Redesigning a nanobody against a nuclear transport factor 2 family protein

The target is a nuclear transport factor 2 family protein from Burkholderiales: MSPKEIVEAWHVTWRTDVAEANKLYLAENVKVLLPGAKAVVGWEAANAHFLRVAAGLNAQTLIMDPAYIVSISEGNKVARRFWLDIESTDGRKCEMFVFNFYIVEDGKIVHFEEHFDTYARAGSTDLSAYRKDHDPKAWIIH

The starting nanobody, numbered sequentially along its chain: QVQLQESGGGLVQAGGSLRLSCAASGSIDSSAIVGWYRQAPGKQREFVAISYQTILVYAGSVKGRFTISRDNAKNTVYLQMNSLEPEDTAVYYCNVIQKNSQYWGQGTQVTVSA

Folding the sequences together gives this model.
Amino acid sequence: MSPKEIVEAWHVTWRTDVAEANKLYLAENVKVLLPGAKAVVGWEAANAHFLRVAAGLNAQTLIMDPAYIVSISEGNKVARRFWLDIESTDGRKCEMFVFNFYIVEDGKIVHFEEHFDTYARAGSTDLSAYRKDHDPKAWIIH
Amino acid sequence: QVQLQESGGGLVQAGGSLRLSCAASGSIDSSAIVGWYRQAPGKQREFVAISYQTILVYAGSVKGRFTISRDNAKNTVYLQMNSLEPEDTAVYYCNVIQKNSQYWGQGTQVTVSA
């Protein structure tokens, strides 16, 4: 599988089985970088981190329209832009662009870097009115 | 809105083969994520196979024995199951994710006798 295909395989598997996605596609020495957070280092810490993330989300409302995913790669480096529509278990909803950067080595993700609007993710501003007047999906290349 | 209906399940002896079909009532987008899942009695539902564009992902327990495919012209997803084992006994469900929605079939029973 290409580096892009490894990254997409993690995402599609993670949606339904977080532990299996991490087993199949995360390296033992993986580093996970998130906005405003301490880096998560090593497979066990990364697996625990993604399990906590999934536990905080209402899995039945976590939807990602695959038509709007754009992945670009050069060598073993992958950039992925997507639109995330999520609901937390506490009922907060968030829609945001997410830009991730990955490095893939030997069929495994060794670097997982995620960027999003932390203000929107915190639920501090109701962005629904803005996004109704501006359809960011209109930019999405098919 | 898409409705999914599985077929092709049944009783088979260990080492046998089955082909499951999942017919969709509407079109399946070329960008759709399609998959097969299974649930054995008293267990949680687990993924079996996922197809997205050129990407195929299999659960470790079925890799090399099962093959997911799709025919978008017929709006149908398939699961070819070879070298069946009693541990493969479960209700098998088809899943399609497209257009910001997730769709499930009603399931088809697969029973593998020793």

All structures and binding changes here are computer predictions, not laboratory measurements.

What happens in round one, with methionine in place of the nanobody's Val34 in CDR1 and glycine in place of Lys99 in CDR3? Result: predicted affinity rises sharply, and this design becomes the incumbent, the best so far. Position 34 has no steady contact either way. Lys99 only grazed the target's Asp65, whereas Gly99 makes a backbone hydrogen bond to target Arg15. The nanobody shifts, gaining contacts with target Arg15 and Thr16 while giving up others at Glu5, Asp65 and Pro66. Glycine's flexibility may allow this seating, though Met34 could contribute.

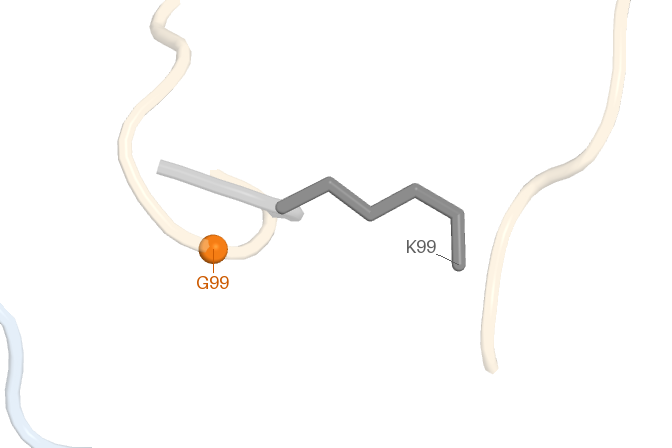
Glycine in place of Lys99, with the old binder laid onto the new pose, the old side chain gray, the new residue orange and no target residue (blue in other close-ups) near enough to draw. Dashes in these pictures mark polar contacts in a single prediction; a bond that most other predictions lack is treated as absent in the text.

What about arginine in place of Ile50 in CDR2, with valine in place of Gln102 in CDR3? Result: the variant scores far below the incumbent. No reliable pose emerges. Ile50 rested against the target's Val12 and Thr13, while Gln102 had no steady partner, so a long, charged side chain on that small patch is the likelier problem.

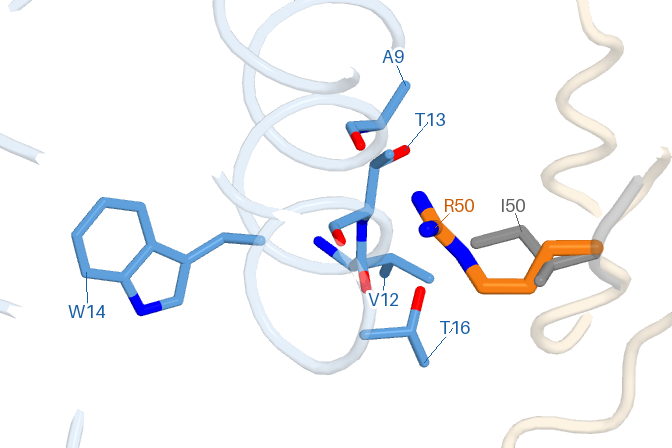
Arginine in place of Ile50, laid onto the earlier pose near target Val12 and Thr13.

How does CDR3 take aspartate in place of Ile97 and leucine in place of Asn100? Result: predicted affinity falls steeply. Asp97 forms a salt bridge with target Arg15, but Ile97's packing against Arg15 and Thr16 is gone, and Leu100 meets target Leu62 where Asn100 met Ile63. The binder's Ile33, Tyr37 and Phe47 also lose contacts. An exposed charge pair apparently cannot repay the lost fit.

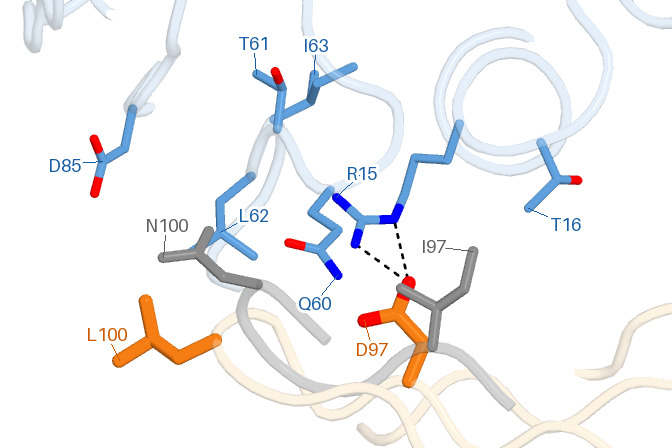
Leucine in place of Asn100 and aspartate in place of Ile97, near target Arg15, Thr16, Leu62 and Ile63.

Suppose we put phenylalanine in place of Ser31 in CDR1, and in CDR3 leucine in place of Asn95 and aspartate in place of Gly99? Result: this scores above the incumbent and replaces it. Ser31 reached the target's Pro66, and Phe31 covers both Asp65 and Pro66. Leu95 settles against target Thr16, which Asn95 only brushed, and Asp99 keeps the backbone bond to Arg15. Added nonpolar packing is a plausible cause, but no single change can claim the gain.

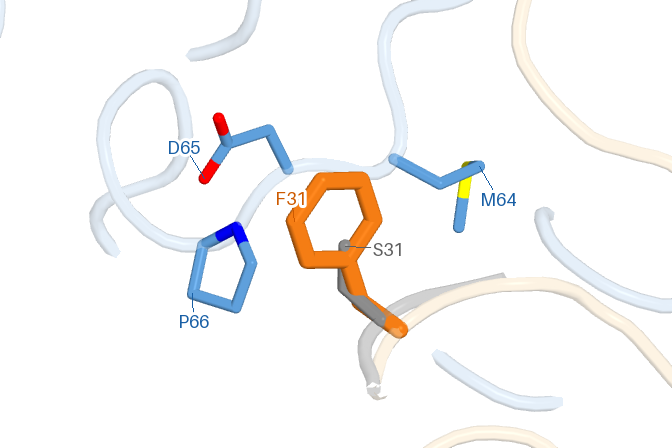
Phenylalanine in place of Ser31, beside target Met64, Asp65 and Pro66.

What follows from threonine in place of Phe31, with phenylalanine in place of Tyr52 and threonine in place of Leu56 in CDR2? Result: predicted affinity falls. Thr31 has no steady hold on the target. Phe52 still touches target Val12 and Met64, but loses Tyr52's contact with Glu8 and, lacking the hydroxyl, its hydrogen bond to the Met64 backbone. Leu56 was marginal, so the other changes probably matter more.

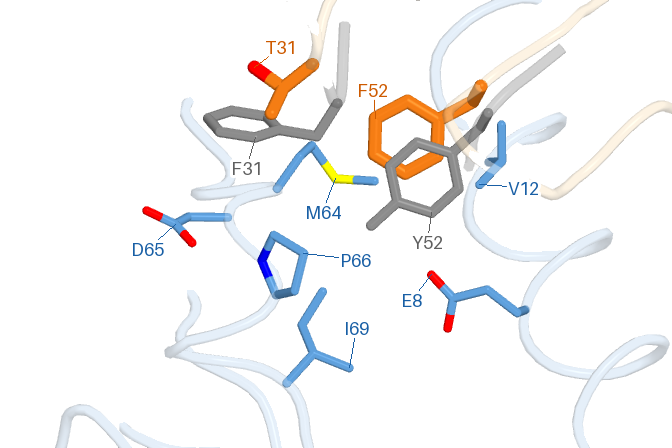
Phenylalanine in place of Tyr52 and threonine in place of Phe31, near target Glu8, Val12, Met64 and Pro66.

And serine in place of Phe31, together with serine in place of Thr54 in CDR2? Result: the design scores below the incumbent. Ser31 only skims target Met64 and Pro66, and position 54 has no steady contact before or after. Asp99 loses its bond to target Arg15, although Asn100 gains one. The missing ring is the simplest explanation.

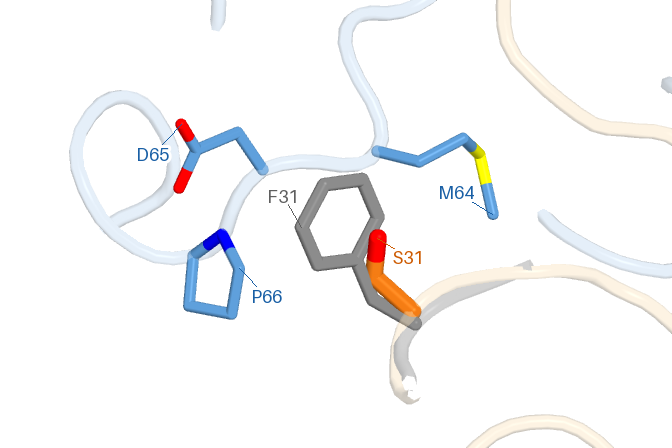
Serine in place of Phe31, beside target Met64, Asp65 and Pro66.

Where does alanine in place of Phe31 lead, paired with leucine in place of Ile55 in CDR2? Result: there is a large fall in predicted affinity. Ala31 keeps target Pro66 but not Asp65, and Leu55 keeps Glu5 and Glu8 on the target's first helix but not Ala9. Tyr52 also parts from target Glu8, and Asp99 from Arg15. Small changes of shape seem to loosen distant contacts.

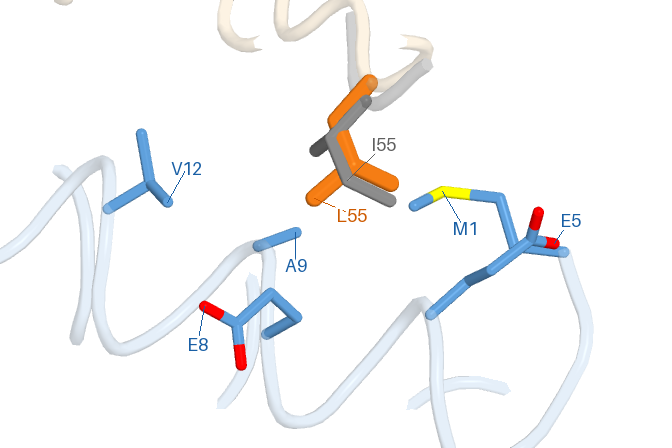
Leucine in place of Ile55, near target Glu5, Glu8 and Ala9.

What of phenylalanine in place of Tyr52, aspartate in place of Tyr58 in CDR2, and phenylalanine in place of Asn100? Result: the variant lands far below the incumbent. Phe100 packs against target Gln60, Thr61 and Ile63, more than Asn100 managed, and position 58 stays at the fringe of target Leu24. Phe52, however, trades target Glu8 and Met64 for Pro66 and lacks the hydrogen bond. More contact at one edge need not mean a better interface.

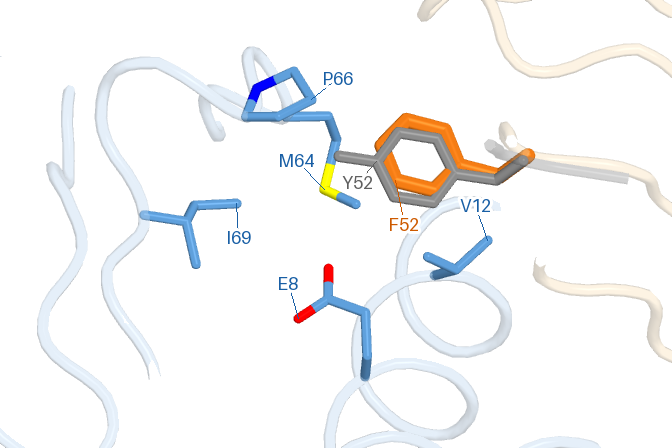
Phenylalanine in place of Tyr52, near target Val12, Met64 and Pro66.

How does CDR2 respond to glycine in place of Tyr52 and asparagine in place of Val57? Result: predicted affinity drops heavily. The complex has no dependable pose. Glycine removes the ring that spanned target Glu8, Val12 and Met64, and asparagine puts a polar amide where valine met target Ala9 and Tyr25. Either could be responsible.

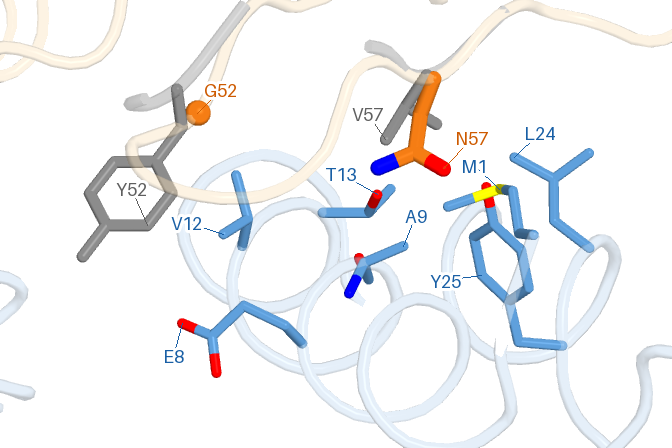
Asparagine in place of Val57 and glycine in place of Tyr52, laid onto the earlier pose near target Ala9, Val12 and Tyr25.

What if a hydroxyl moves, with tyrosine in place of Phe31 and phenylalanine in place of Tyr52? Result: this scores far below the incumbent. Tyr31 covers target Asp65 and Pro66 as before. Phe52 again lacks the bond to the target's Met64 backbone, and both it and Ile55 lose Glu8. Every Phe52 variant so far has fallen, which suggests that Tyr52's hydroxyl matters, though it is never removed alone.

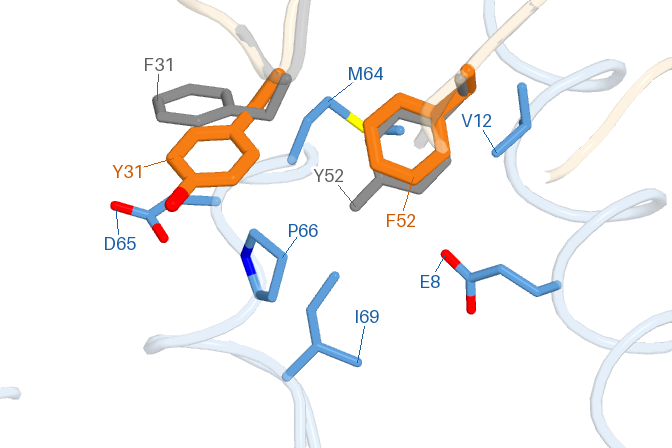
Phenylalanine in place of Tyr52 and tyrosine in place of Phe31, near target Glu8, Met64, Asp65 and Pro66.

What comes of arginine in place of Phe31 and leucine in place of Ile33 in CDR1, plus lysine in place of Ala59 in CDR2? Result: predicted affinity falls a long way. Lys59 gains a salt bridge with target Glu20, but Arg31 loses target Asp65 despite their opposite charges, and Leu33 keeps Val12 without Arg15. The pose shifts, pulling Ile50 off target Thr13 and Leu95 off Thr16. The new contacts seem a poor exchange for that packing.

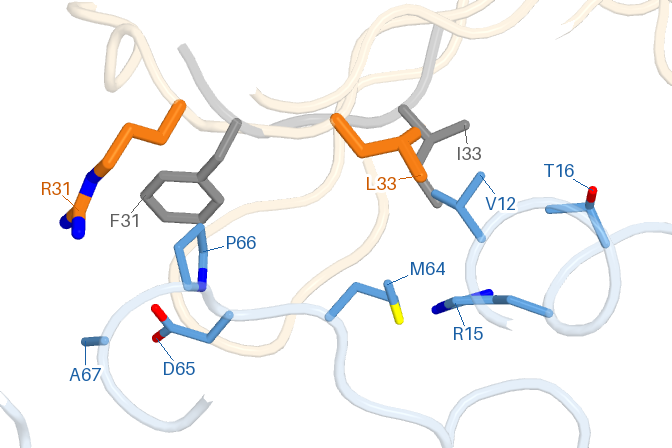
Arginine in place of Phe31 and leucine in place of Ile33, near target Val12, Arg15, Asp65 and Pro66.

How about tyrosine in place of Ile50 and leucine in place of Tyr58? Result: the design comes in far below the incumbent. The nanobody docks differently, with Tyr50 on target Val12 and Pro66 instead of Val12 and Thr13, and position 58 grazing Arg15 instead of Leu24. Like arginine earlier, tyrosine may be too large for position 50.

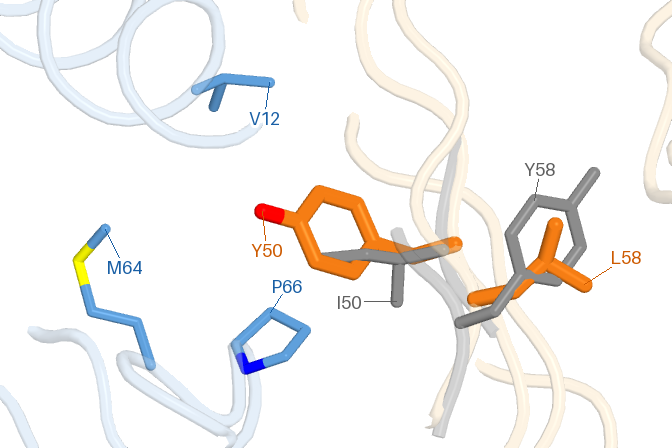
Tyrosine in place of Ile50 and leucine in place of Tyr58, with the old binder laid onto the new pose near target Val12, Met64 and Pro66.

What do glutamate in place of Phe31 and arginine in place of Tyr58 bring? Result: predicted affinity falls sharply. Glu31 holds target Pro66 but loses Asp65, whose like charge may repel it, and Arg58 remains peripheral. Tyr52 and Ile55 both leave target Glu8, and Asp99's bond to Arg15 disappears.

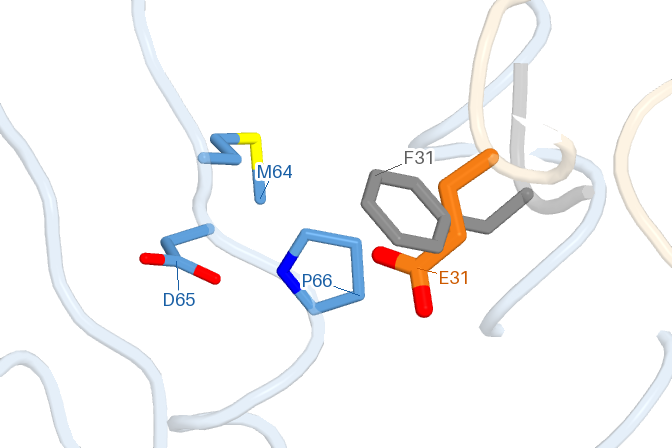
Glutamate in place of Phe31, beside target Met64, Asp65 and Pro66.

And alanine in place of Phe31 with aspartate in place of Ile33? Result: the variant scores far below the incumbent. Its placement on the target is uncertain. Ala31 still allowed a pose in round seven, so suspicion falls on Asp33, which puts a charge where isoleucine lay against target Val12 and Arg15.

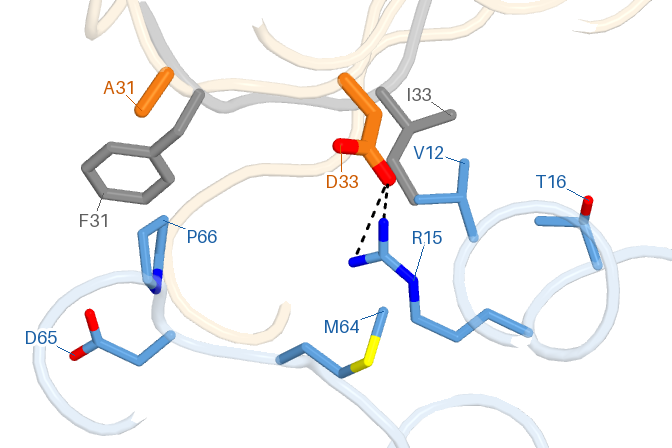
Aspartate in place of Ile33 and alanine in place of Phe31, near target Val12, Arg15 and Pro66.

What happens with threonine in place of Phe31 and leucine in place of Ile55? Result: predicted affinity falls. Thr31 touches only target Pro66, and Leu55 slides along the helix, exchanging target Glu5 for Val12. The losses at target Glu8 and Arg15 seen in round seven recur. That variant differs only in having Ala31 and falls further, so threonine appears the milder substitute.

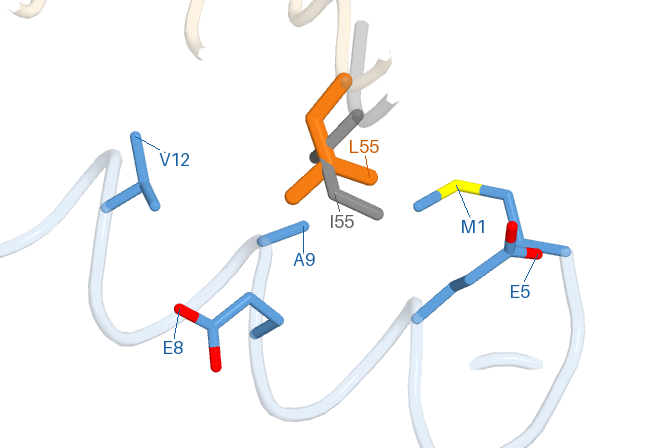
Leucine in place of Ile55, near target Glu5, Glu8, Ala9 and Val12.

What about threonine in place of Gln53 in CDR2 and glycine in place of Asp99? Result: the design scores above the incumbent and takes over. Position 53 still just brushes target Pro66, and position 99 retains its backbone bond to target Arg15. These unchanged contacts do not explain the gain.

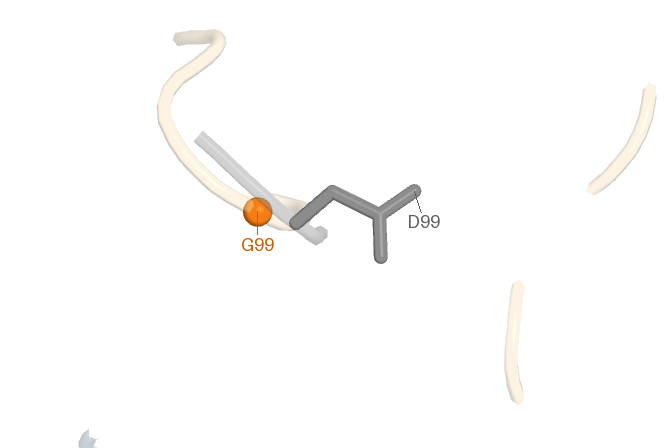
Glycine in place of Asp99, with no target residue near enough to draw.

This design is the best overall, with predicted affinity far above the start and a confidently modelled interface. It carries Phe31, Met34, Thr53, Leu95 and Gly99: QVQLQESGGGLVQAGGSLRLSCAASGSIDSFAIMGWYRQAPGKQREFVAISYTTILVYAGSVKGRFTISRDNAKNTVYLQMNSLEPEDTAVYYCLVIQGNSQYWGQGTQVTVSA

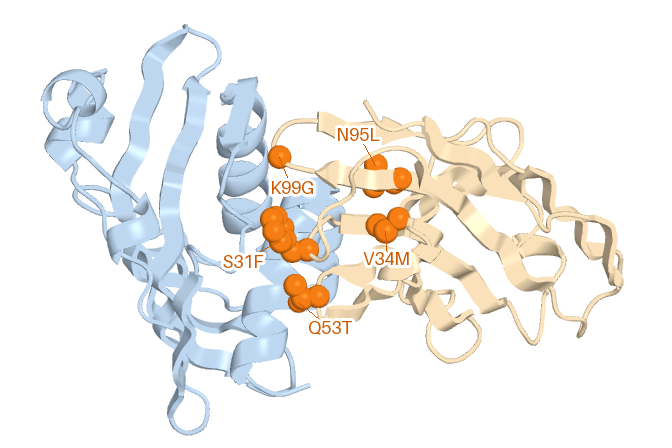
The final complex, with the target pale blue, the binder pale orange and side chains that differ from the start as orange spheres.

What, then, does this target want? The predictions favor snug, nonpolar side chains along its first helix: Ile55 on target Glu5, Glu8 and Ala9, Val57 on Ala9 and Tyr25, Ile33 and Ile50 around Val12, and Leu95 and Ile97 at Thr16. In the binder's framework, Phe47 meets target Thr13 and Glu20, and Tyr37 hydrogen-bonds to Asp17. Over the target's loop, the predictions favor Phe31 on Asp65 and Pro66, and Tyr52 with its hydroxyl bonded to the Met64 backbone. In CDR3, Gly99 reaches target Arg15 through its backbone, and Asn100 bonds to the backbone of Gln60.

Since changes always come in groups, the cautions are inferences. The predictions argue against shrinking or charging position 31, removing Tyr52's hydroxyl, enlarging position 50, putting charge at 33 or 97, and assuming that leucine can stand in for isoleucine. Neither design that gains a salt bridge while losing packing comes out ahead.